User: An isoleucine on one of the target's strands offers a nanobody both a greasy side chain and a backbone to hydrogen-bond with. The target is a dinitrogenase iron-molybdenum cofactor biosynthesis protein from Candidatus Woesearchaeota.

Target: MKVVVSAKSNDIKSEVDPRFGRCRYFIIAHIENKVITSIEIIENTAKELEHGAGTKAAEIVAETGAKVLITGRLGPNAIEALSHFGIQAYSATCDINSAIKDFIDEKLKRI

Starting nanobody: QVQLQESGGGLVQPGGSLRLSCAASGTLADIPLLGWYRQAPGKERELVASILLLGTATYAESVEGRFTISRDNVKNTLYLQMNSLKPEDTAMYYCRDLTTGSWGQGTQVTVSS

The predicted pose of the binder on its target:
């Protein structure tokens, strides 16, 4: 499965960006049988929008095929958009490595 | 592009231990995701462990609790410590840069009484 993480920088050493719609990057982790099989990094093009960044960001995440999002905070429009795409969101305030491991270990809270 | 070379394989009795090493020709510290695969005779290669740049590791259920992946970014070496080895662990073991897809040459592990 694919898990997307909102990231502050284009580096796997980054912290989770608590802002979903305005984060600079998304990190895409592929997980199979609890093992991380690949990592990709994409720029969040929604961050520059005057309006609708959360909804556009949810669309970007949906286009990756991800079913899971790890971020910090979600506004109501982002929550609704993610729900429409069948994407489950989880909260983390740590580095991305730890956040992904905590998700695999079922330690993260749902938003 | 990083060249990868495995070592440390061999013949060991069930219950024994081995430590595999994977030496990198380039800078390991720049590789976000590294892993160990194995290929048993007649089977496809399977990923048994992966490790992120900061040391967070994940394991297949078949090896969890018995195998430990680690990386030393200063020495440019990836390790797989294999404990409590079983005959079903018999395979050719490969390290891989999961970012670029580069493979090592492989090292044979044989677990037999």
């Amino acid at each position: 499965m694919k898990v997307v993480v909102s990231a502050k920088s284009n580096d796997i050493k980054s912290e989770v960006d608590p802002r979903f719609g305005r984060c600079r990057y998304f990190i895409i982790a592929h997980i199979e049988n609890k093992v991380i099989t690949s990592i990709e990094i994409i720029e969040n093009t929604a961050k520059e929008l005057e309006h609708g960044a959360g909804t556009k960001a949810a669309e970007i995440v949906a286009e990756t095929g991800a079913k899971v999002l790890i971020t910090g905070r979600l506004g109501p429009n982002a929550i609704e958009a993610l729900s429409h795409f069948g994407i489950q969101a989880y909260s983390a305030t740590c580095d991305i490595n730890s956040a992904i491991k905590d998700f695999i270990d079922e330690k993260l809270k749902r938003i | 592009q990083v060249q990868l070379q495995e070592s440390g394989g061999g013949l060991v009795q069930p219950g024994g231990s081995l430590r595999l090493s994977c030496a990198a020709s380039g800078t390991l510290a720049d590789i976000p995701l590294l892993g160990w695969y194995r290929q048993a005779p007649g089977k496809e290669r399977e990923l048994v462990a992966s490790i992120l740049l900061l040391g967070t590791a994940t394991y297949a259920e078949s090896v969890e609790g018995r195998f430990t992946i680690s990386r030393d970014n200063v020495k440019n070496t990836l390790y797989l410590q294999m404990n409590s080895l079983k005959p079903e662990d018999t395979a050719m073991y490969y390290c891989r840069d999961l970012t670029t897809g580069s493979w090592g040459q492989g090292t044979q592990v044989t677990v037999s009484s």

How do they meet?

Model: That isoleucine is target I36, and the binder's CDR1 and CDR2 gather around it while framework L47 rests on target V35 and T37. Numbering is sequential along each chain. Every structure and binding outcome here is computed rather than measured.

User: Binder P32, in CDR1, grazes target I12. Does P32→Y alter the binder's hold?

Model: Yes, it is predicted to lose hold. No reliable pose emerges, so contacts cannot explain why.

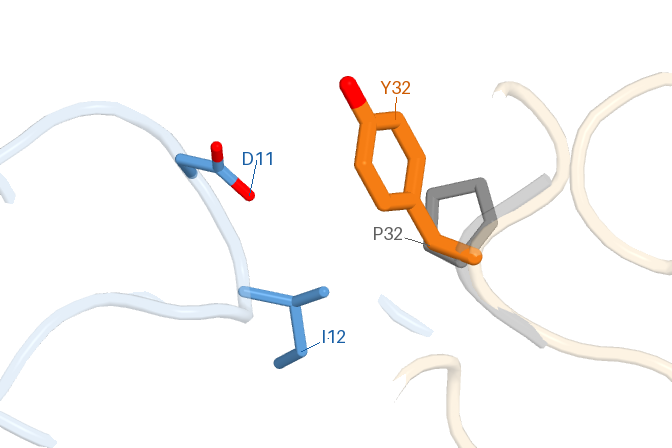
P32→Y overlaid on the earlier pose, with the old side chain gray, the new one orange, and target D11 and I12 blue. Here and below, any dashes link polar atoms that lie close in one sampled model; the description keeps to bonds found in a majority of the models.

User: In CDR2, L53 lies against target I12 and K13, and L54 against K13. Is L53→P/L54→H an upgrade?

Model: No, a predicted downgrade. Proline may distort the loop, though its effect cannot be separated from histidine's.

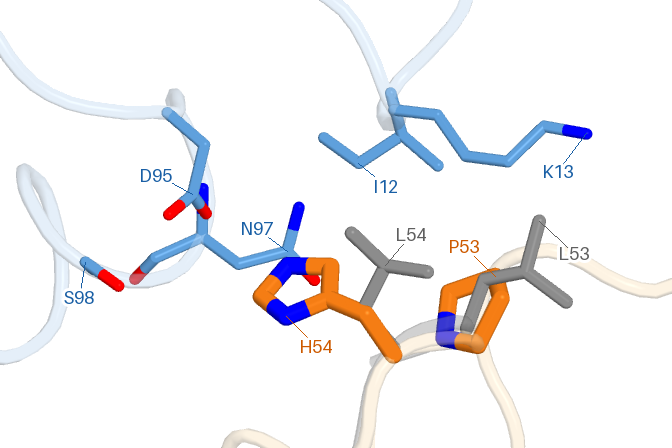
L53→P/L54→H overlaid on the earlier pose near target I12, K13 and N97.

User: CDR2's T58 touches target V35 and I36 and hydrogen-bonds to the I36 backbone. Does T58→F bind more tightly than the running best?

Model: No; modelled binding is weaker. Phenylalanine lacks the bonding hydroxyl, and in this design its ring apparently fails to compensate.

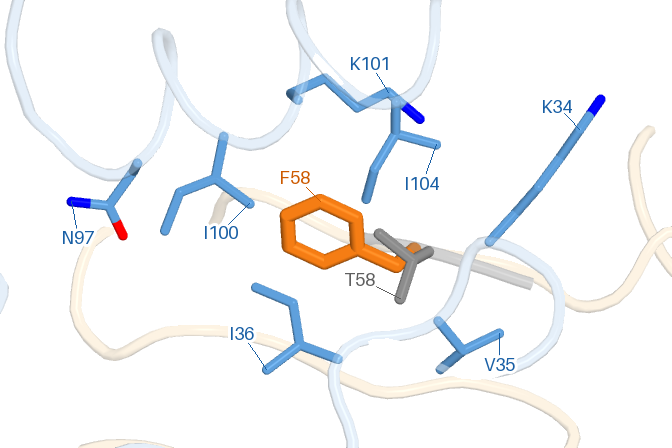
T58→F near target V35, I36, K101 and I104.

User: CDR2's S50 also bonds to the target's I36 backbone. What's the verdict on S50→R?

Model: Unfavorable: weaker predicted binding. Arginine is probably too long for such a close approach to the strand.

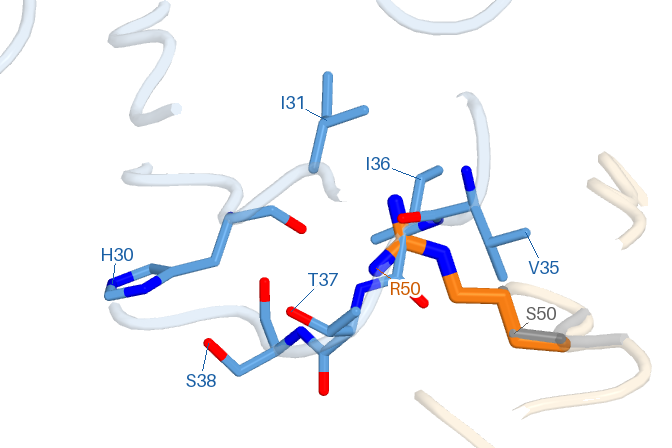
S50→R overlaid on the earlier pose near target V35, I36 and T37.

User: Does S50→A/L54→N, changing the partners of target I36 and K13, affect the grip?

Model: Yes, the computed grip loosens. Losing serine's hydroxyl or leucine's nonpolar surface could be responsible.

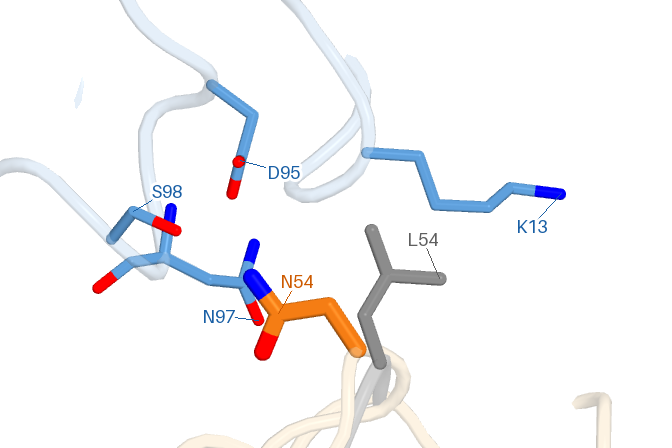
L54→N overlaid on the earlier pose near target K13, D95 and N97.

User: CDR1's L33 covers target I36, T37 and S38. Is P32→R/L33→V/S50→V, which also replaces the proline near target I12 and the bonding serine, an upgrade?

Model: No, a modelled downgrade. Valine shortens the reach at 33 and removes the hydroxyl at 50, but no single change can be blamed.

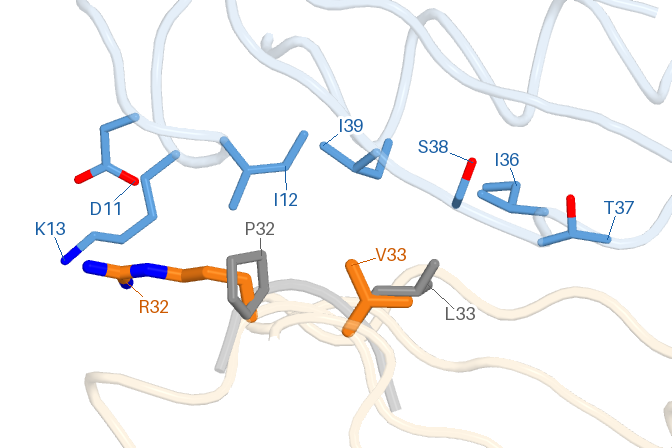
L33→V and P32→R overlaid on the earlier pose near target I12, I36 and S38.

User: In CDR2, T56 meets target N97 and K101, while Y59 brushes target N33, K34 and V35. Does T56→R/Y59→F bind more tightly?

Model: No; binding is expected to weaken. Repulsion between arginine and target K101 is one possibility, with no dependable pose to confirm it.

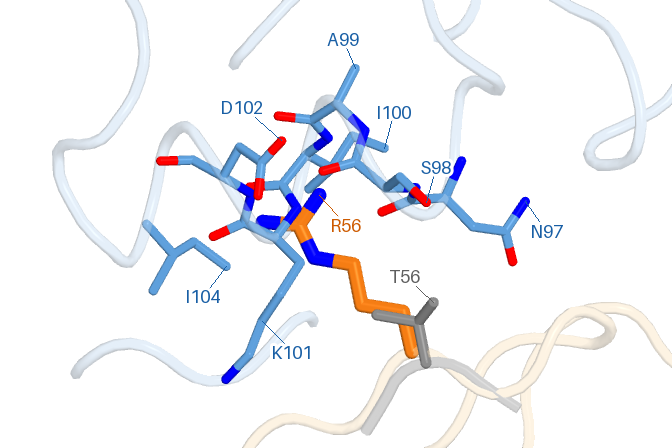
T56→R overlaid on the earlier pose near target N97 and K101.

User: What's the verdict on S50→G/T58→I/Y59→S, replacing the side chains bonded to target I36 and the tyrosine near target V35?

Model: Unfavorable: weaker computed binding. Neither glycine nor isoleucine can supply a side-chain hydrogen bond, which plausibly loosens the hold on the strand.

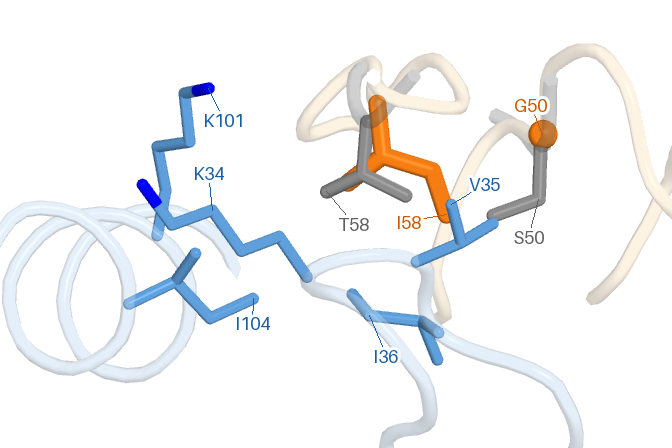
T58→I and S50→G overlaid on the earlier pose near target V35 and I36.

User: L53→I/T58→N changes the leucine on target I12 and K13 and the threonine on target V35 and I36. Does it hold any differently?

Model: Yes, it loses hold in the prediction. Both changes broadly preserve polarity, so altered shape may be the trouble.

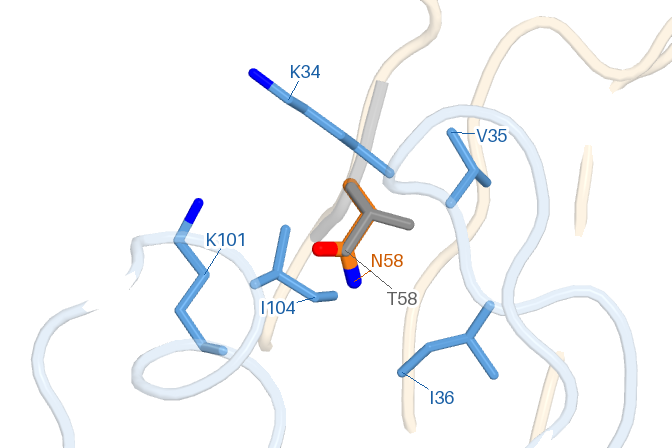
T58→N near target V35, I36 and K101.

User: Is T56→V, at the threonine against target N97 and K101, an upgrade?

Model: Yes, a predicted upgrade, and it becomes the running best. Valine keeps those contacts, and binder L54 gains a backbone hydrogen bond to target N97. Trading a hydroxyl for a methyl preserves the branched shape and may better suit the hydrocarbon stem of target K101, settling the loop against the helix.

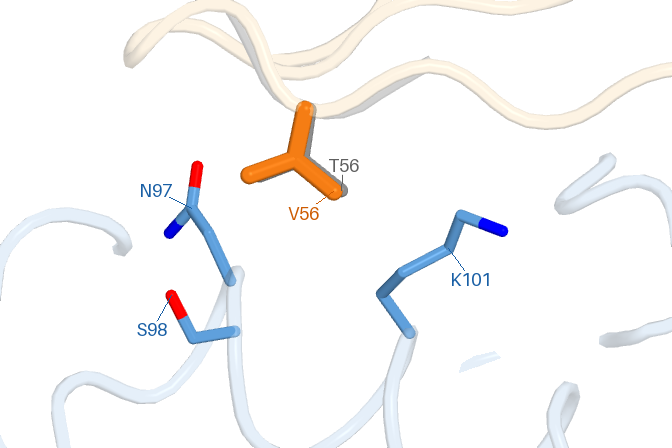
T56→V near target N97, S98 and K101.

User: With V56 carried forward, CDR2's A57 only skims target K101. Does A57→W bind more tightly than the running best?

Model: No; predicted binding is far weaker. There may be no room for tryptophan's large ring system here.

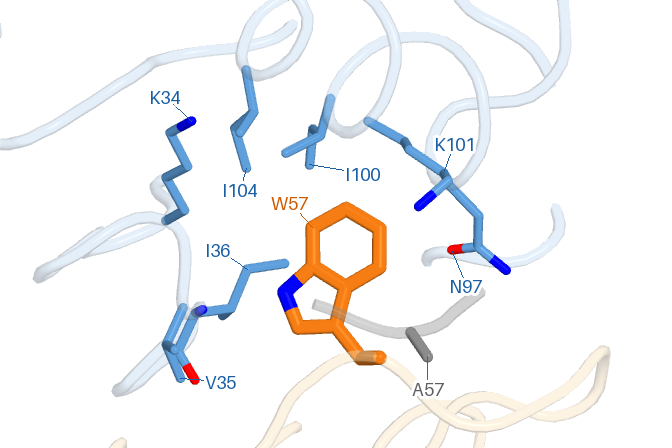
A57→W near target I36, N97 and K101.

User: Binder P32 now rests on target I12, L54 meets target K13 and N97, and Y59 remains peripheral. What's the verdict on P32→L/L54→D/Y59→V?

Model: Strongly unfavorable: much weaker modelled binding. Aspartate would bring negative charge near target D95, although the other changes may contribute.

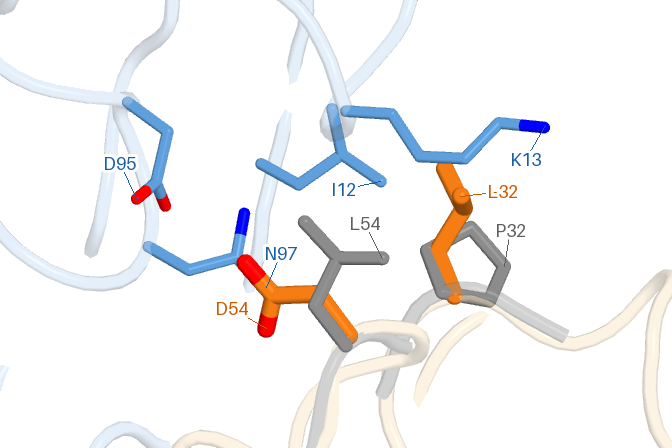
L54→D and P32→L overlaid on the earlier pose near target I12, K13 and D95.

User: CDR2's L52 nestles against target I36, I39 and N97, and Y59 still grazes target V35. Does L52→I/Y59→F alter the hold?

Model: Yes, the computed hold falls sharply. Isoleucine branches nearer the backbone and may fit poorly, but the loss of tyrosine's hydroxyl is not tested separately.

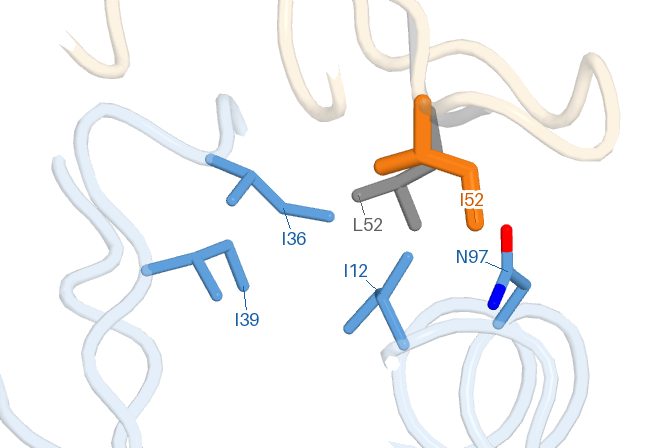
L52→I overlaid on the earlier pose near target I36, I39 and N97.

User: CDR3's L98 hardly reaches target I36 and T37. Is P32→L/Y59→R/L98→M, also changing the residues by target I12 and V35, an upgrade?

Model: No, a large predicted downgrade. Losing proline's rigidity might matter, but the light original contacts explain little.

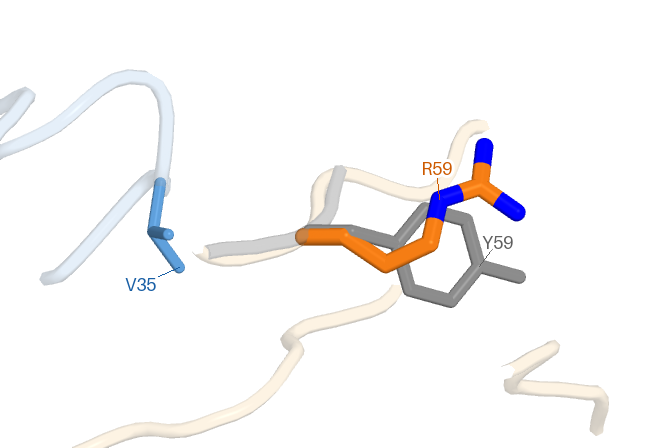
Y59→R near target V35.

User: Does L53→Y/A57→D bind more tightly, replacing the leucine on target I12 and K13 and the alanine near target K101?

Model: No; binding is expected to be far weaker. Tyrosine may crowd its neighbors, or position 57 may need to stay small despite the nearby positive charge.

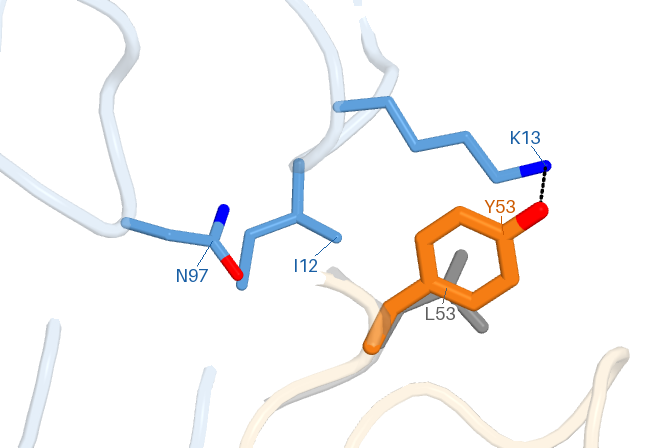
L53→Y near target I12, K13 and N97.

User: In CDR3, L98 just brushes target I36 and T37, and T99 has no lasting contact. What's the verdict on L98→G/T99→Y?

Model: Very favorable: much stronger predicted binding, so both changes join the running best. G98 forms a backbone-to-backbone hydrogen bond with target I39, and Y99 lies on target I39 and I41. Elsewhere, binder P32 reaches target I39, L54 reaches target D95, and L53's backbone bonds to target N97. Glycine may let the loop approach the strand while tyrosine covers its isoleucines, though the credit belongs to the pair.

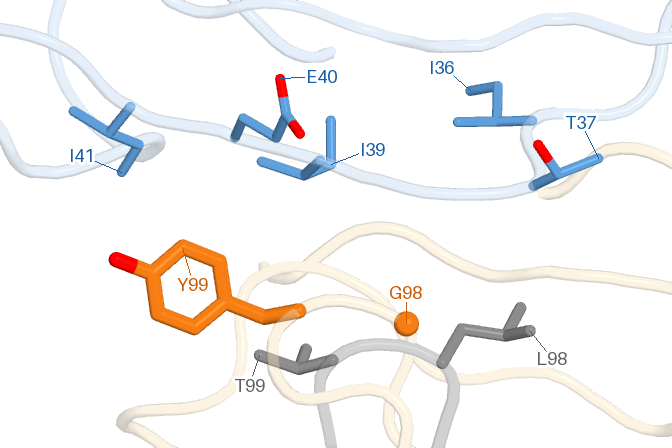
L98→G/T99→Y near target T37, I39 and I41.

User: CDR1's L28 has no stable target contact, while S50 and T58 still bond to target I36. Does L28→I/S50→T/T58→F hold any differently?

Model: Yes, it is predicted to hold better and becomes the running best. I28 still makes no steady contact. T50 keeps the bond to target I36 and adds packing against V35. F58 gives up the hydrogen bond but spans target V35, I36, K101 and I104, while binder L52 loses touch with target I39. Since T58→F alone weakens the starting design's modelled binding, the ring probably depends on the accompanying or earlier changes.

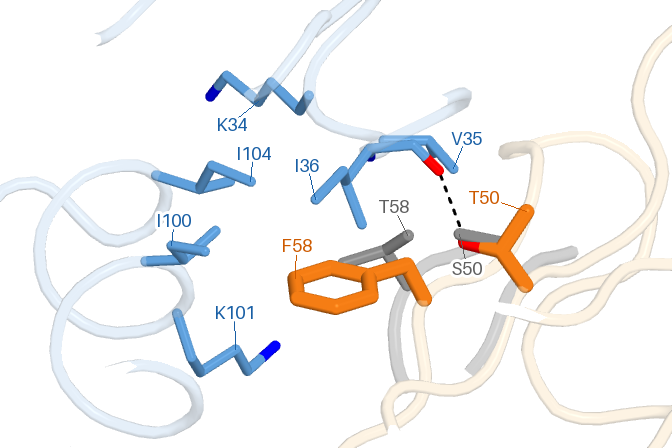
T58→F and S50→T near target V35, I36, K101 and I104.

User: Which design is best overall?

Model: The one carrying L28→I/S50→T/T56→V/T58→F/L98→G/T99→Y. Its interface is confidently modelled, and its predicted binding is far stronger than the start's.

Final design: QVQLQESGGGLVQPGGSLRLSCAASGTIADIPLLGWYRQAPGKERELVATILLLGVAFYAESVEGRFTISRDNVKNTLYLQMNSLKPEDTAMYYCRDGYTGSWGQGTQVTVSS

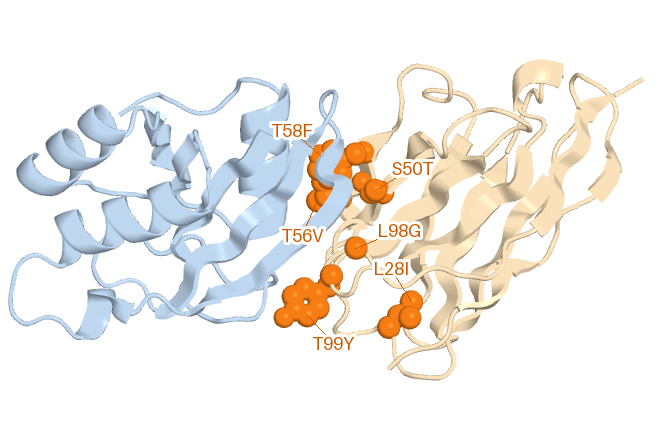
The final complex, with the target pale blue, the binder pale orange and side chains that differ from the start as orange spheres.

User: What does this target want from a binder?

Model: The predictions favor nonpolar cover along target V35 to I41, anchored by hydrogen bonds to its backbone. Binder L33, L47 and L52 supply cover, while a small hydroxyl-bearing side chain at 50 bonds to target I36 and binder R96 bonds to target T37. In CDR3, glycine at 98 paired with tyrosine at 99 extends the interface to target I39 and I41.

Toward the target's helix, they favor valine at binder 56 and, in the final setting, accommodate phenylalanine at 58. The leucines at binder 53 and 54 lean on target K13 while their backbones bond to target N97.

They disfavor bulk at binder 57 and designs lacking the hydroxyl at 50. Designs replacing binder P32, Y59 or the leucines at 33 and 52 to 54 also fare worse, though most of that evidence comes from combined changes.